Side-chain substitutions in a minibinder against a putative pre-16S rRNA nuclease

The starting design is a 74-residue minibinder that lays its first and third helices against a putative pre-16S rRNA nuclease from Blattabacterium. All structures and outcomes described here are computed, and none has been confirmed by experiment.

Target sequence, possibly one domain of the protein: MAKILGIDYGKIITGLSITDVKQIFAFGLNAIPTKNLMNFLEYFLVYEKIEKIVVGLPKKLNNQKEILIESEIQKFINKFQMKYPKIIIERLDERFTSKMAFDTMIKLGLKKKKRRKKVILNQISATIILQSYLTKKEKKINNS

Starting binder sequence: QRDVYDQIFELFLEFQIEVFDSGNDIEKLKKIYKKYMQKIKKVAKKHGKNLDNAAELLKEYFERYIKQRKLANQ

Backbone model:
């Protein structure tokens, strides 16, 4: 198996996460300016074998801001797929994020530091997206 | 077991936050890395699970982070 990359696409900052080669654990990779996302991936994919990228869905598609972000995500996906047609792209609806992941984020994130930067929050969000995907994938296998 | 994987996921988030809060203090970062590596091994021993994949992810992230922090200290 190869690794899976997780993406929390944001207007200004994009969070990235990655799995192990057995696709059991998700871990943060970094957070980067969204304008640099394609260049980062072009560099990263030279050195890392990725079979799949999981991109989060905006939570509220009836919000003008979220509709515009989804349009930007689709443009990114189209551009990426033209260059890397063999890498599978999946979308994760964040409404199915596990209660445990949400509770852990609250426990660790919101109460600990008041000066916490957007960078770490976006990285954690991408990690949660990817871990939620792995949990959903495992349940699907166990139920087959 | 899902409970073991949830414990590792929580450790990963704690590690990332603690490392981020430490800035460019290389010696503090090394202590945090050692602490969380020991925590992963403890979870593995307690539950009789092979968690080498989790340890490898922690190691890969830390090595990349340290290299970037050493360059930023130039």
């Amino acid at each position: 198996m190869a690794k899976i990359l997780g993406i929390d696409y944001g207007k200004i900052i994009t969070g990235l996460s990655i799995t192990d080669v057995k696709q059991i654990f998700a871990f943060g990779l970094n957070a980067i300016p969204t304008k640099n996302l394609m260049n980062f991936l072009e560099y990263f994919l030279v050195y890392e074998k990725i079979e799949k990228i999981v991109v989060g869905l905006p939570k509220k598609l009836n919000n003008q801001k979220e509709i515009l972000i989804e349009s930007e995500i689709q443009k990114f996906i189209n551009k990426f797929q033209m260059k890397y047609p063999k890498i599978i792209i999946e979308r994760l609806d964040e409404r199915f994020t596990s209660k445990m992941a949400f509770d852990t984020m609250i426990k660790l994130g919101l109460k600990k530091k008041k000066r916490r930067k957007k960078v770490i929050l976006n990285q954690i969000s991408a990690t949660i997206i990817l871990q939620s995907y792995l949990t959903k994938k495992e349940k699907k296998i166990n139920n087959s | 077991q899902r409970d073991v994987y949830d414990q590792i996921f929580e450790l990963f988030l704690e590690f990332q936050i603690e490392v981020f809060d430490s800035g460019n203090d290389i010696e503090k970062l090394k202590k945090i890395y050692k602490k969380y590596m020991q925590k992963i091994k403890k979870v593995a021993k307690k539950h009789g699970k092979n968690l080498d994949n989790a340890a490898e992810l922690l190691k890969e992230y830390f090595e990349r982070y340290i290299k970037q922090r050493k360059l930023a200290n130039q």

Binder helix 1 runs along a helical face of the target, where binder Phe9, Leu13, Ile17 and Phe20 meet a largely nonpolar strip that includes target Ile120, Ile124 and Thr127. Both binder helices gather around target Phe25 and Phe27, which lie on a loop and the strand after it. Binder Arg2, Glu10 and Glu60 form salt bridges with target Glu138, Lys107 and Lys3, respectively. Each design below is made from, and compared with, the running best, which is initially this starting design.

The variant with p.Arg2Thr and p.Leu13Val is thought to leave the binder about as able to bind the target. Binder Thr2 gives up the salt bridge to target Glu138. The shorter Val13 keeps target Ile124 and trades Thr104 and Thr127 for Leu108. Both sites appear to have some latitude, and the running best is unchanged.

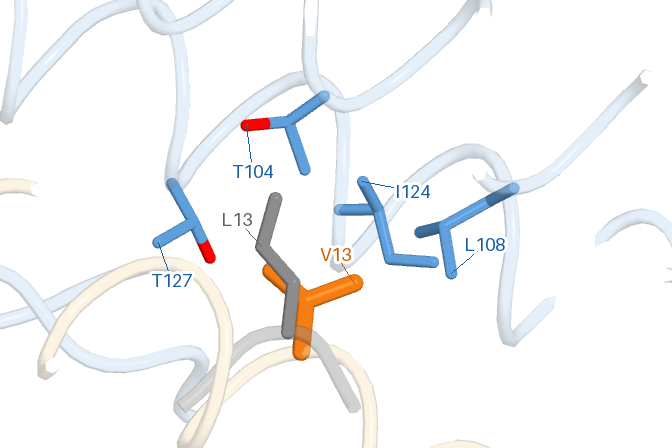
The site of p.Leu13Val with target Thr104, Leu108, Ile124 and Thr127; in close-ups the old side chain is gray, the new one orange and the target's residues blue. Only one of the repeated predictions is pictured each time, with dashes for its possible hydrogen bonds; some don't hold up in repeat predictions, and the text doesn't count them.

Applied to the running best, p.Phe20His and p.Ala54Pro are predicted to disfavor binding. Binder Phe20 spans target Lys117, Val119 and Ile120, whereas the smaller, more polar histidine reaches only Ile120. Binder Pro54 still touches target Phe25, but proline lacks a backbone hydrogen-bond donor and may strain helix 3. Either could account for the decline.

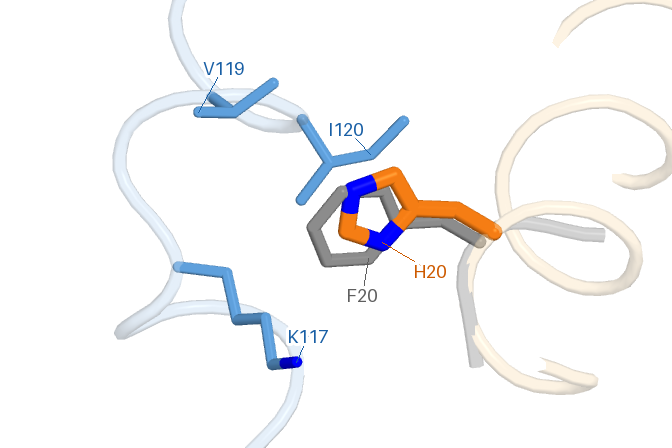
The site of p.Phe20His with target Lys117, Val119 and Ile120.

Within helix 1, p.Phe12Tyr and p.Asp21Ser are modelled as disfavoring binding to the target. Binder Tyr12 keeps target Phe25 and Phe27 and adds Ala26, while position 21 has no lasting contact in either form. Nearby, binder Gln16 loses its hydrogen bond to target Gln123, so the added hydroxyl may be unsettling a closely fitted site.

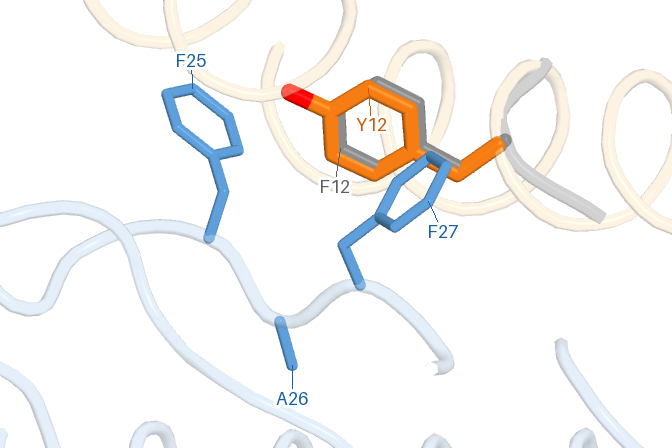
The site of p.Phe12Tyr with target Phe25, Ala26 and Phe27.

As a result of p.Phe9Met, p.Glu10Arg and p.Leu13Asp, predicted affinity roughly holds. Binder Met9 exchanges a broad footprint for target Ala26 and Gln131, Arg10 cannot pair with target Lys107, and Asp13 touches only target Leu108. The Arg2 salt bridge and the bond from Gln16 to target Gln123 also go, though binder Phe20 gains a backbone hydrogen bond to target Arg116. The contacts do not explain why so much loss is tolerated. The starting design remains the running best.

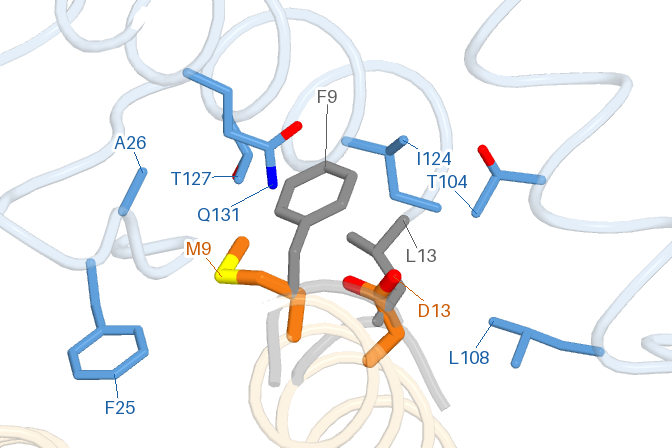
The sites of p.Phe9Met and p.Leu13Asp with target Phe25, Ala26, Thr104, Leu108, Ile124, Thr127 and Gln131.

The variant with p.Phe20Arg, p.Ala54Tyr and p.Tyr61Thr is thought to leave the binder far less able to bind. It cannot be placed reliably on the target, so explanations rest on the earlier structure. Binder Arg20 would bring positive charge near target Lys117, Tyr54 could crowd target Phe25, and Thr61 would remove a ring from beside target Phe27.

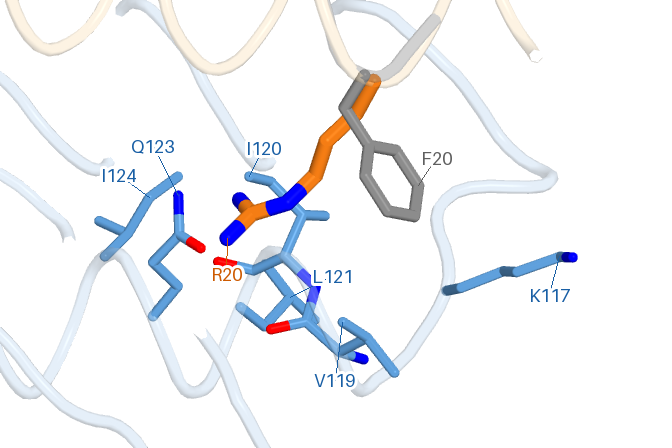
The site of p.Phe20Arg, with the variant laid onto the earlier design's pose, showing target Lys117, Val119, Ile120, Leu121, Gln123 and Ile124.

Applied to the running best, p.Glu14Trp, p.Ile17Asn and p.Ala54Ile are predicted to disfavor binding strongly. Binder Trp14 spreads over target Thr104, Lys107, Leu108 and Lys111. Asn17 hydrogen-bonds to target Lys112 but leaves Ile124, and Ile54 only grazes target Phe25. The salt bridges of binder Arg2 and Glu10 disappear as well. The new contacts may be poor compensation for a looser nonpolar fit.

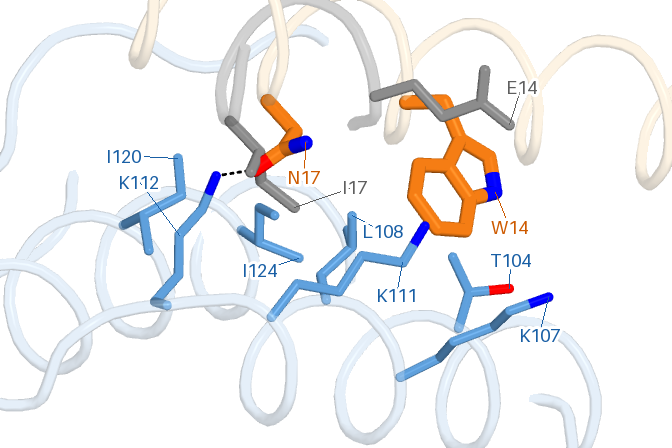
The sites of p.Ile17Asn and p.Glu14Trp with target Thr104, Lys107, Leu108, Lys111, Lys112, Ile120 and Ile124.

Across the two binding helices, p.Leu13Ile, p.Tyr61His and p.Gln68Glu are modelled as favoring binding to the target. Binder Ile13 keeps target Ile124 and Thr127 and shifts from Thr104 to Leu108. His61 stays against target Phe27 but leaves Gly28, and Glu68 makes no lasting contact. Binder Arg64 now hydrogen-bonds to the backbone of target Gly28 and Leu29, perhaps because the smaller ring at 61 makes room. No single substitution can be credited, and all three pass into the new running best.

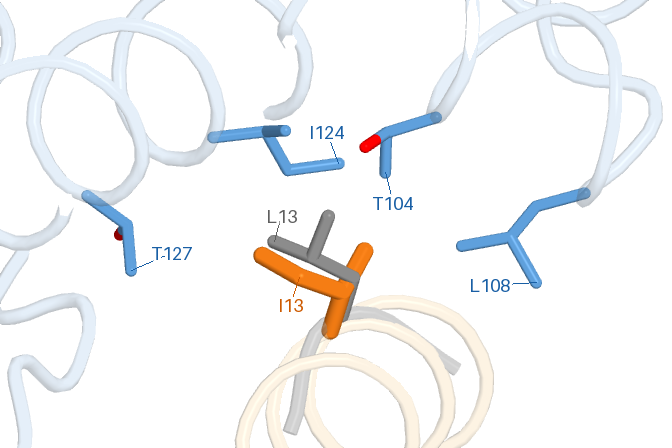
The site of p.Leu13Ile with target Thr104, Leu108, Ile124 and Thr127.

As a result of p.Arg2Ile, p.Phe9Ala and p.Gln16Leu, predicted affinity decreases. Binder Ile2 loses the salt bridge, and Ala9 retreats from target Thr127 and Ile128, keeping only Gln131. Leu16 rests against target Ile120 and Gln123, but cannot make glutamine's hydrogen bonds to Gln123 and the Gly28 backbone. Since the salt bridge has been lost before without evident cost, positions 9 and 16 are the likelier causes.

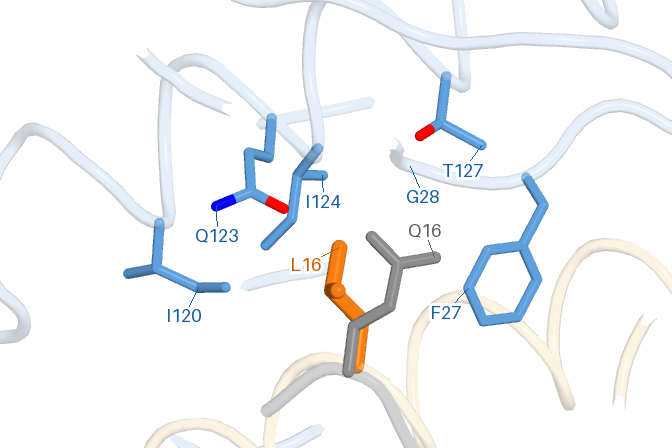
The site of p.Gln16Leu with target Phe27, Gly28, Ile120, Gln123, Ile124 and Thr127.

The variant with p.Phe20Leu and p.Leu51Ala is thought to leave the binder less able to bind. Like histidine, binder Leu20 retains only target Ile120, which suggests that this site needs the reach of phenylalanine as well as its nonpolar character. Loop position 51 has no stable target contact before or after, though shortening it could affect the binder's own packing.

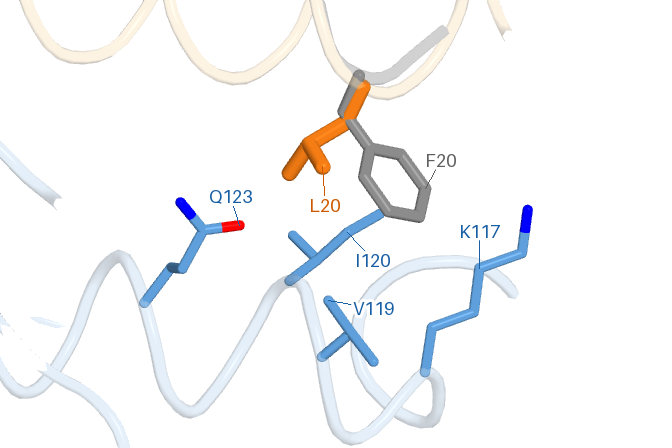
The site of p.Phe20Leu with target Lys117, Val119, Ile120 and Gln123.

Applied to the running best, p.Phe12Val and p.Glu14Tyr are predicted to disfavor binding. Binder Val12 keeps target Phe27 but loses Phe25, apparently too short to bridge the two rings. Tyr14 leaves target Leu108 and only brushes Lys107, so its extra bulk adds little.

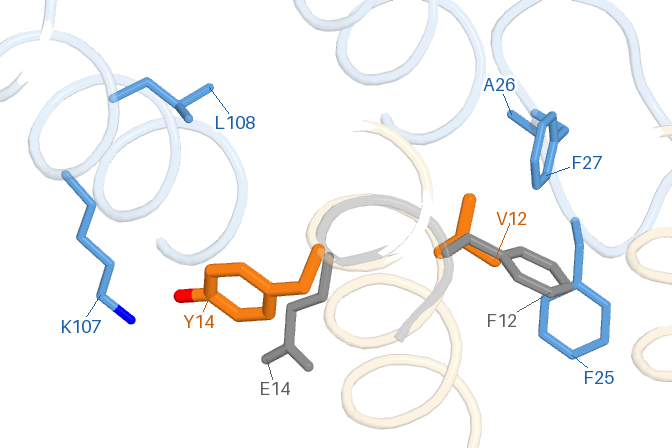
The sites of p.Phe12Val and p.Glu14Tyr with target Phe25, Ala26, Phe27, Lys107 and Leu108.

Within the binding region, p.Tyr5Asn, p.Ile17Phe and p.Leu58Ile are modelled as disfavoring binding to the target. Binder Asn5 loses target Ile24, while Ile58 preserves the contact with target Phe27. Phe17 extends beyond target Ile124 to Gly109, Arg116 and Ile120, but its binder neighbour Phe20 loses target Val119. A larger residue may thus gain surface at the expense of the next turn of the helix.

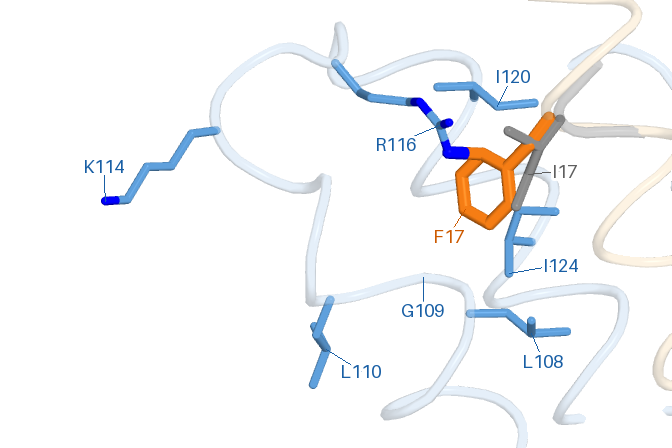
The site of p.Ile17Phe with target Leu108, Gly109, Leu110, Lys114, Arg116, Ile120 and Ile124.

As a result of p.Arg2Ala, p.Ala54Ser and p.Arg64Leu, predicted affinity decreases. Binder Ala2 drops the salt bridge, and the more polar Ser54 still touches target Phe25. Leu64 loses all of arginine's contacts with target Gly28 and Leu29. This is a plausible cause, because a hydrocarbon side chain cannot hydrogen-bond to exposed backbone.

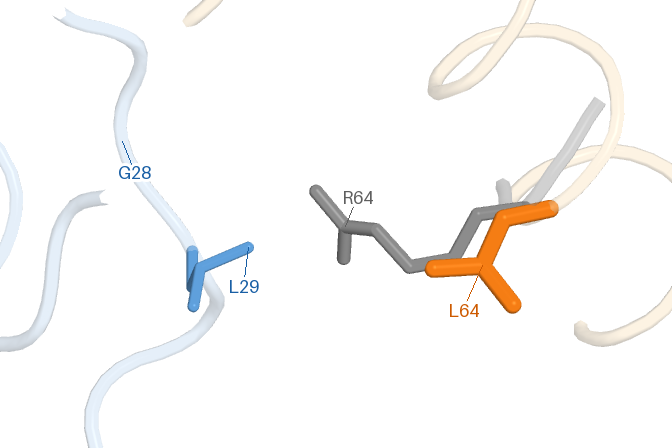
The site of p.Arg64Leu with target Gly28 and Leu29.

The variant with p.Tyr5Phe, p.Phe12Gln and p.Leu57Ile is thought to leave the binder less able to bind. Binder Phe5 moves from target Ile24 toward Met100, Gln131 and Thr135. Gln12 gains a hydrogen bond to the target Ala26 backbone, but both it and Ile57 lose target Phe25. Binder Phe15 and Gln16 also come away from target Phe27. The looser enclosure of these two target rings probably outweighs the new contacts.

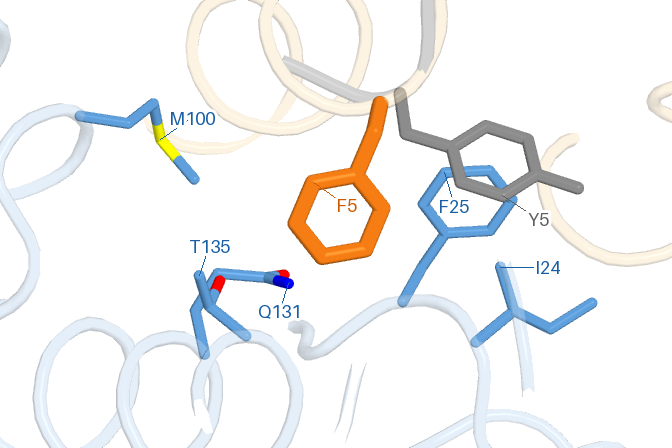
The site of p.Tyr5Phe with target Ile24, Phe25, Met100, Gln131 and Thr135.

Applied to the running best, p.Glu10Gln and p.Asn53Ile are predicted to favor binding. Binder Gln10 gives up the salt bridge to target Lys107. Ile53 replaces a hydrogen bond to target Asp20 with packing against Asp20 and Lys22, and binder Glu68 gains a hydrogen bond to target Asn30. Polar pairs at an exposed edge compete with water, so covering surface may be worth more here, though the two effects are not separated. Both substitutions are carried forward in the new running best.

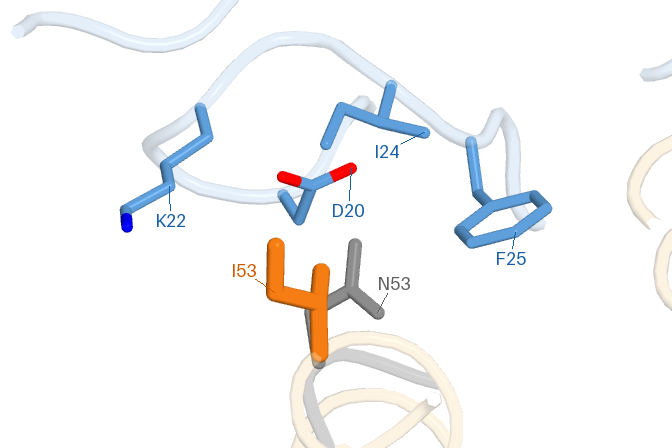
The site of p.Asn53Ile with target Asp20, Lys22, Ile24 and Phe25.

Across the binding helices, p.Phe9Tyr, p.Ile17Tyr and p.Tyr65Ile are modelled as disfavoring binding to the target. Binder Tyr9 hydrogen-bonds to the target Ile24 backbone and leaves Thr127 and Ile128. Tyr17 bonds to target Lys114 and leaves Ile124, while Ile65 loses target Phe27. Both new tyrosines seem to find polar partners at the cost of nonpolar packing.

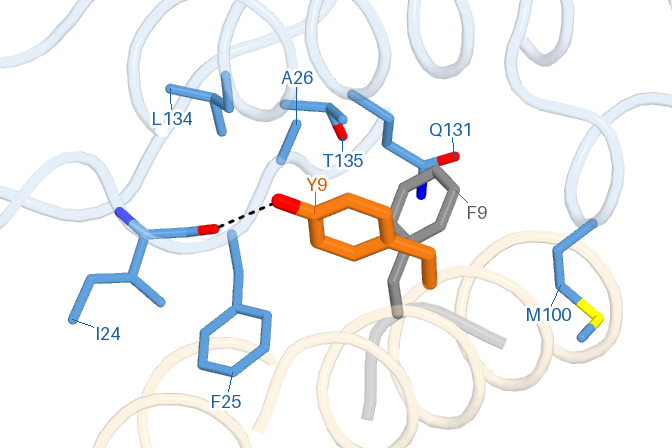
The site of p.Phe9Tyr with target Ile24, Phe25, Ala26, Met100, Gln131, Leu134 and Thr135.

As a result of p.Phe20Asp, p.Leu57Trp and p.His61Val, predicted affinity decreases sharply. Binder Asp20 loses target Arg116 and sets a charge beside target Ile120. Trp57 reaches target Ile18 and Thr19 but leaves Phe25. Val61 still touches target Phe27, though without a flat ring to lay against it. Each change could contribute.

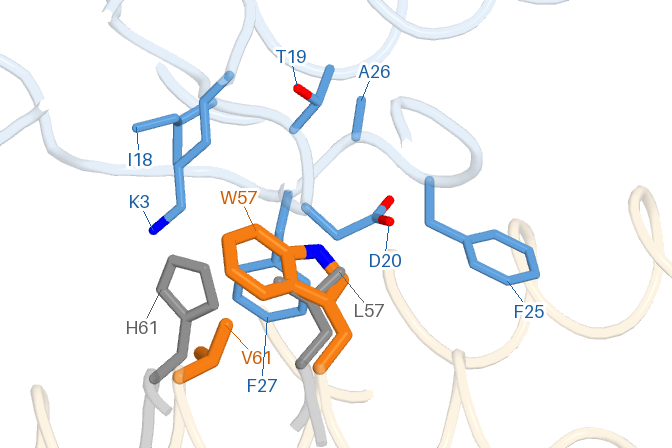
The sites of p.Leu57Trp and p.His61Val with target Lys3, Ile18, Thr19, Asp20, Phe25, Ala26 and Phe27.

The variant with p.Phe9Gln, p.Gln10Val and p.His61Leu is thought to leave the binder far less able to bind. Binder Gln9 leaves target Thr127 and Ile128 and bonds to the Ala26 backbone, Val10 meets target Met100, and Leu61 keeps target Phe27. Binder Phe15 and Gln16 lose that ring, and Gln16 loses its bond to target Gln123. Every design without a ring at 61 has fallen steeply, which suggests that shape matters there, although other substitutions were always present.

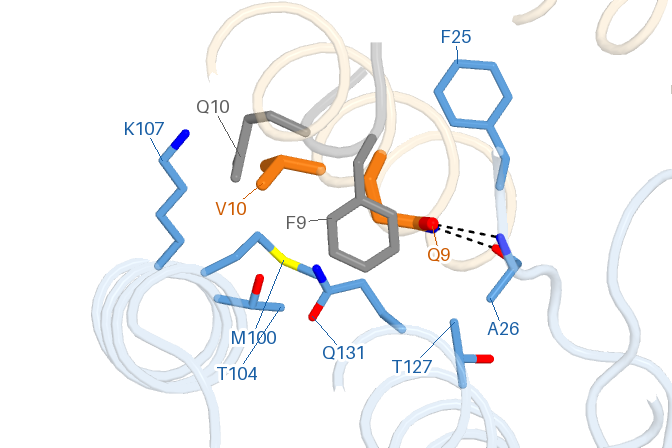
The sites of p.Phe9Gln and p.Gln10Val with target Phe25, Ala26, Met100, Thr104, Lys107, Thr127 and Gln131.

Applied to the running best, p.Ile53Phe and p.Arg64Gln are predicted to disfavor binding. Binder Phe53 leaves target Asp20 and Lys22 for Ile24. Gln64 can donate hydrogen bonds, yet it loses target Gly28 and Leu29 just as leucine does, suggesting that arginine's length or charge is needed. Binder Tyr65 also loses target Phe27.

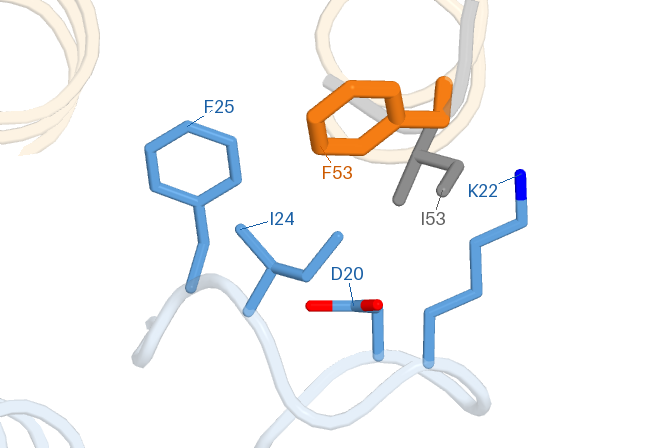
The site of p.Ile53Phe with target Asp20, Lys22, Ile24 and Phe25.

The best design overall carries p.Glu10Gln, p.Leu13Ile, p.Asn53Ile, p.Tyr61His and p.Gln68Glu. It is predicted to bind far better than the starting design, and its interface is modelled with confidence.

Final binder sequence: QRDVYDQIFQLFIEFQIEVFDSGNDIEKLKKIYKKYMQKIKKVAKKHGKNLDIAAELLKEHFERYIKERKLANQ

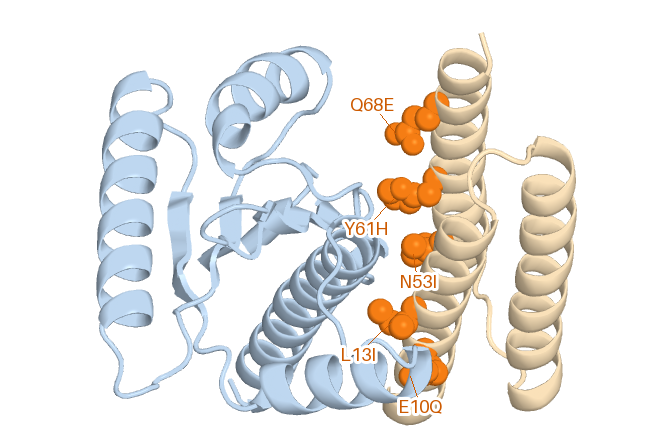
The whole final complex, with the target pale blue, the binder pale orange and the side chains that differ from the start as orange spheres.

Because the substitutions come in groups, the preferences of individual positions are inferences. The predictions favor a binder that encloses target Phe25 and Phe27, using phenylalanine at 12, a small alanine at 54, leucine at 57 and a ring such as histidine at 61, supported by Tyr5 and Tyr65. Along the target's helical face they favor phenylalanine at binder position 20, isoleucine at 17 and nonpolar bulk at 9. Position 13 is more forgiving, with isoleucine in the best design.

The favored polar contacts run from binder Gln16 to target Gln123 and the Gly28 backbone, and from binder Arg64 to that same backbone. At the edge, the best design sets Ile53 against target Asp20 and Lys22, and Glu68 against target Asn30, while the salt bridges from binder positions 2 and 10 appear dispensable. The predictions argue against replacing binder Phe12, Phe20 or Arg64, removing the ring at 61, enlarging positions 14, 17 or 54, and giving up central nonpolar packing for a new hydrogen bond.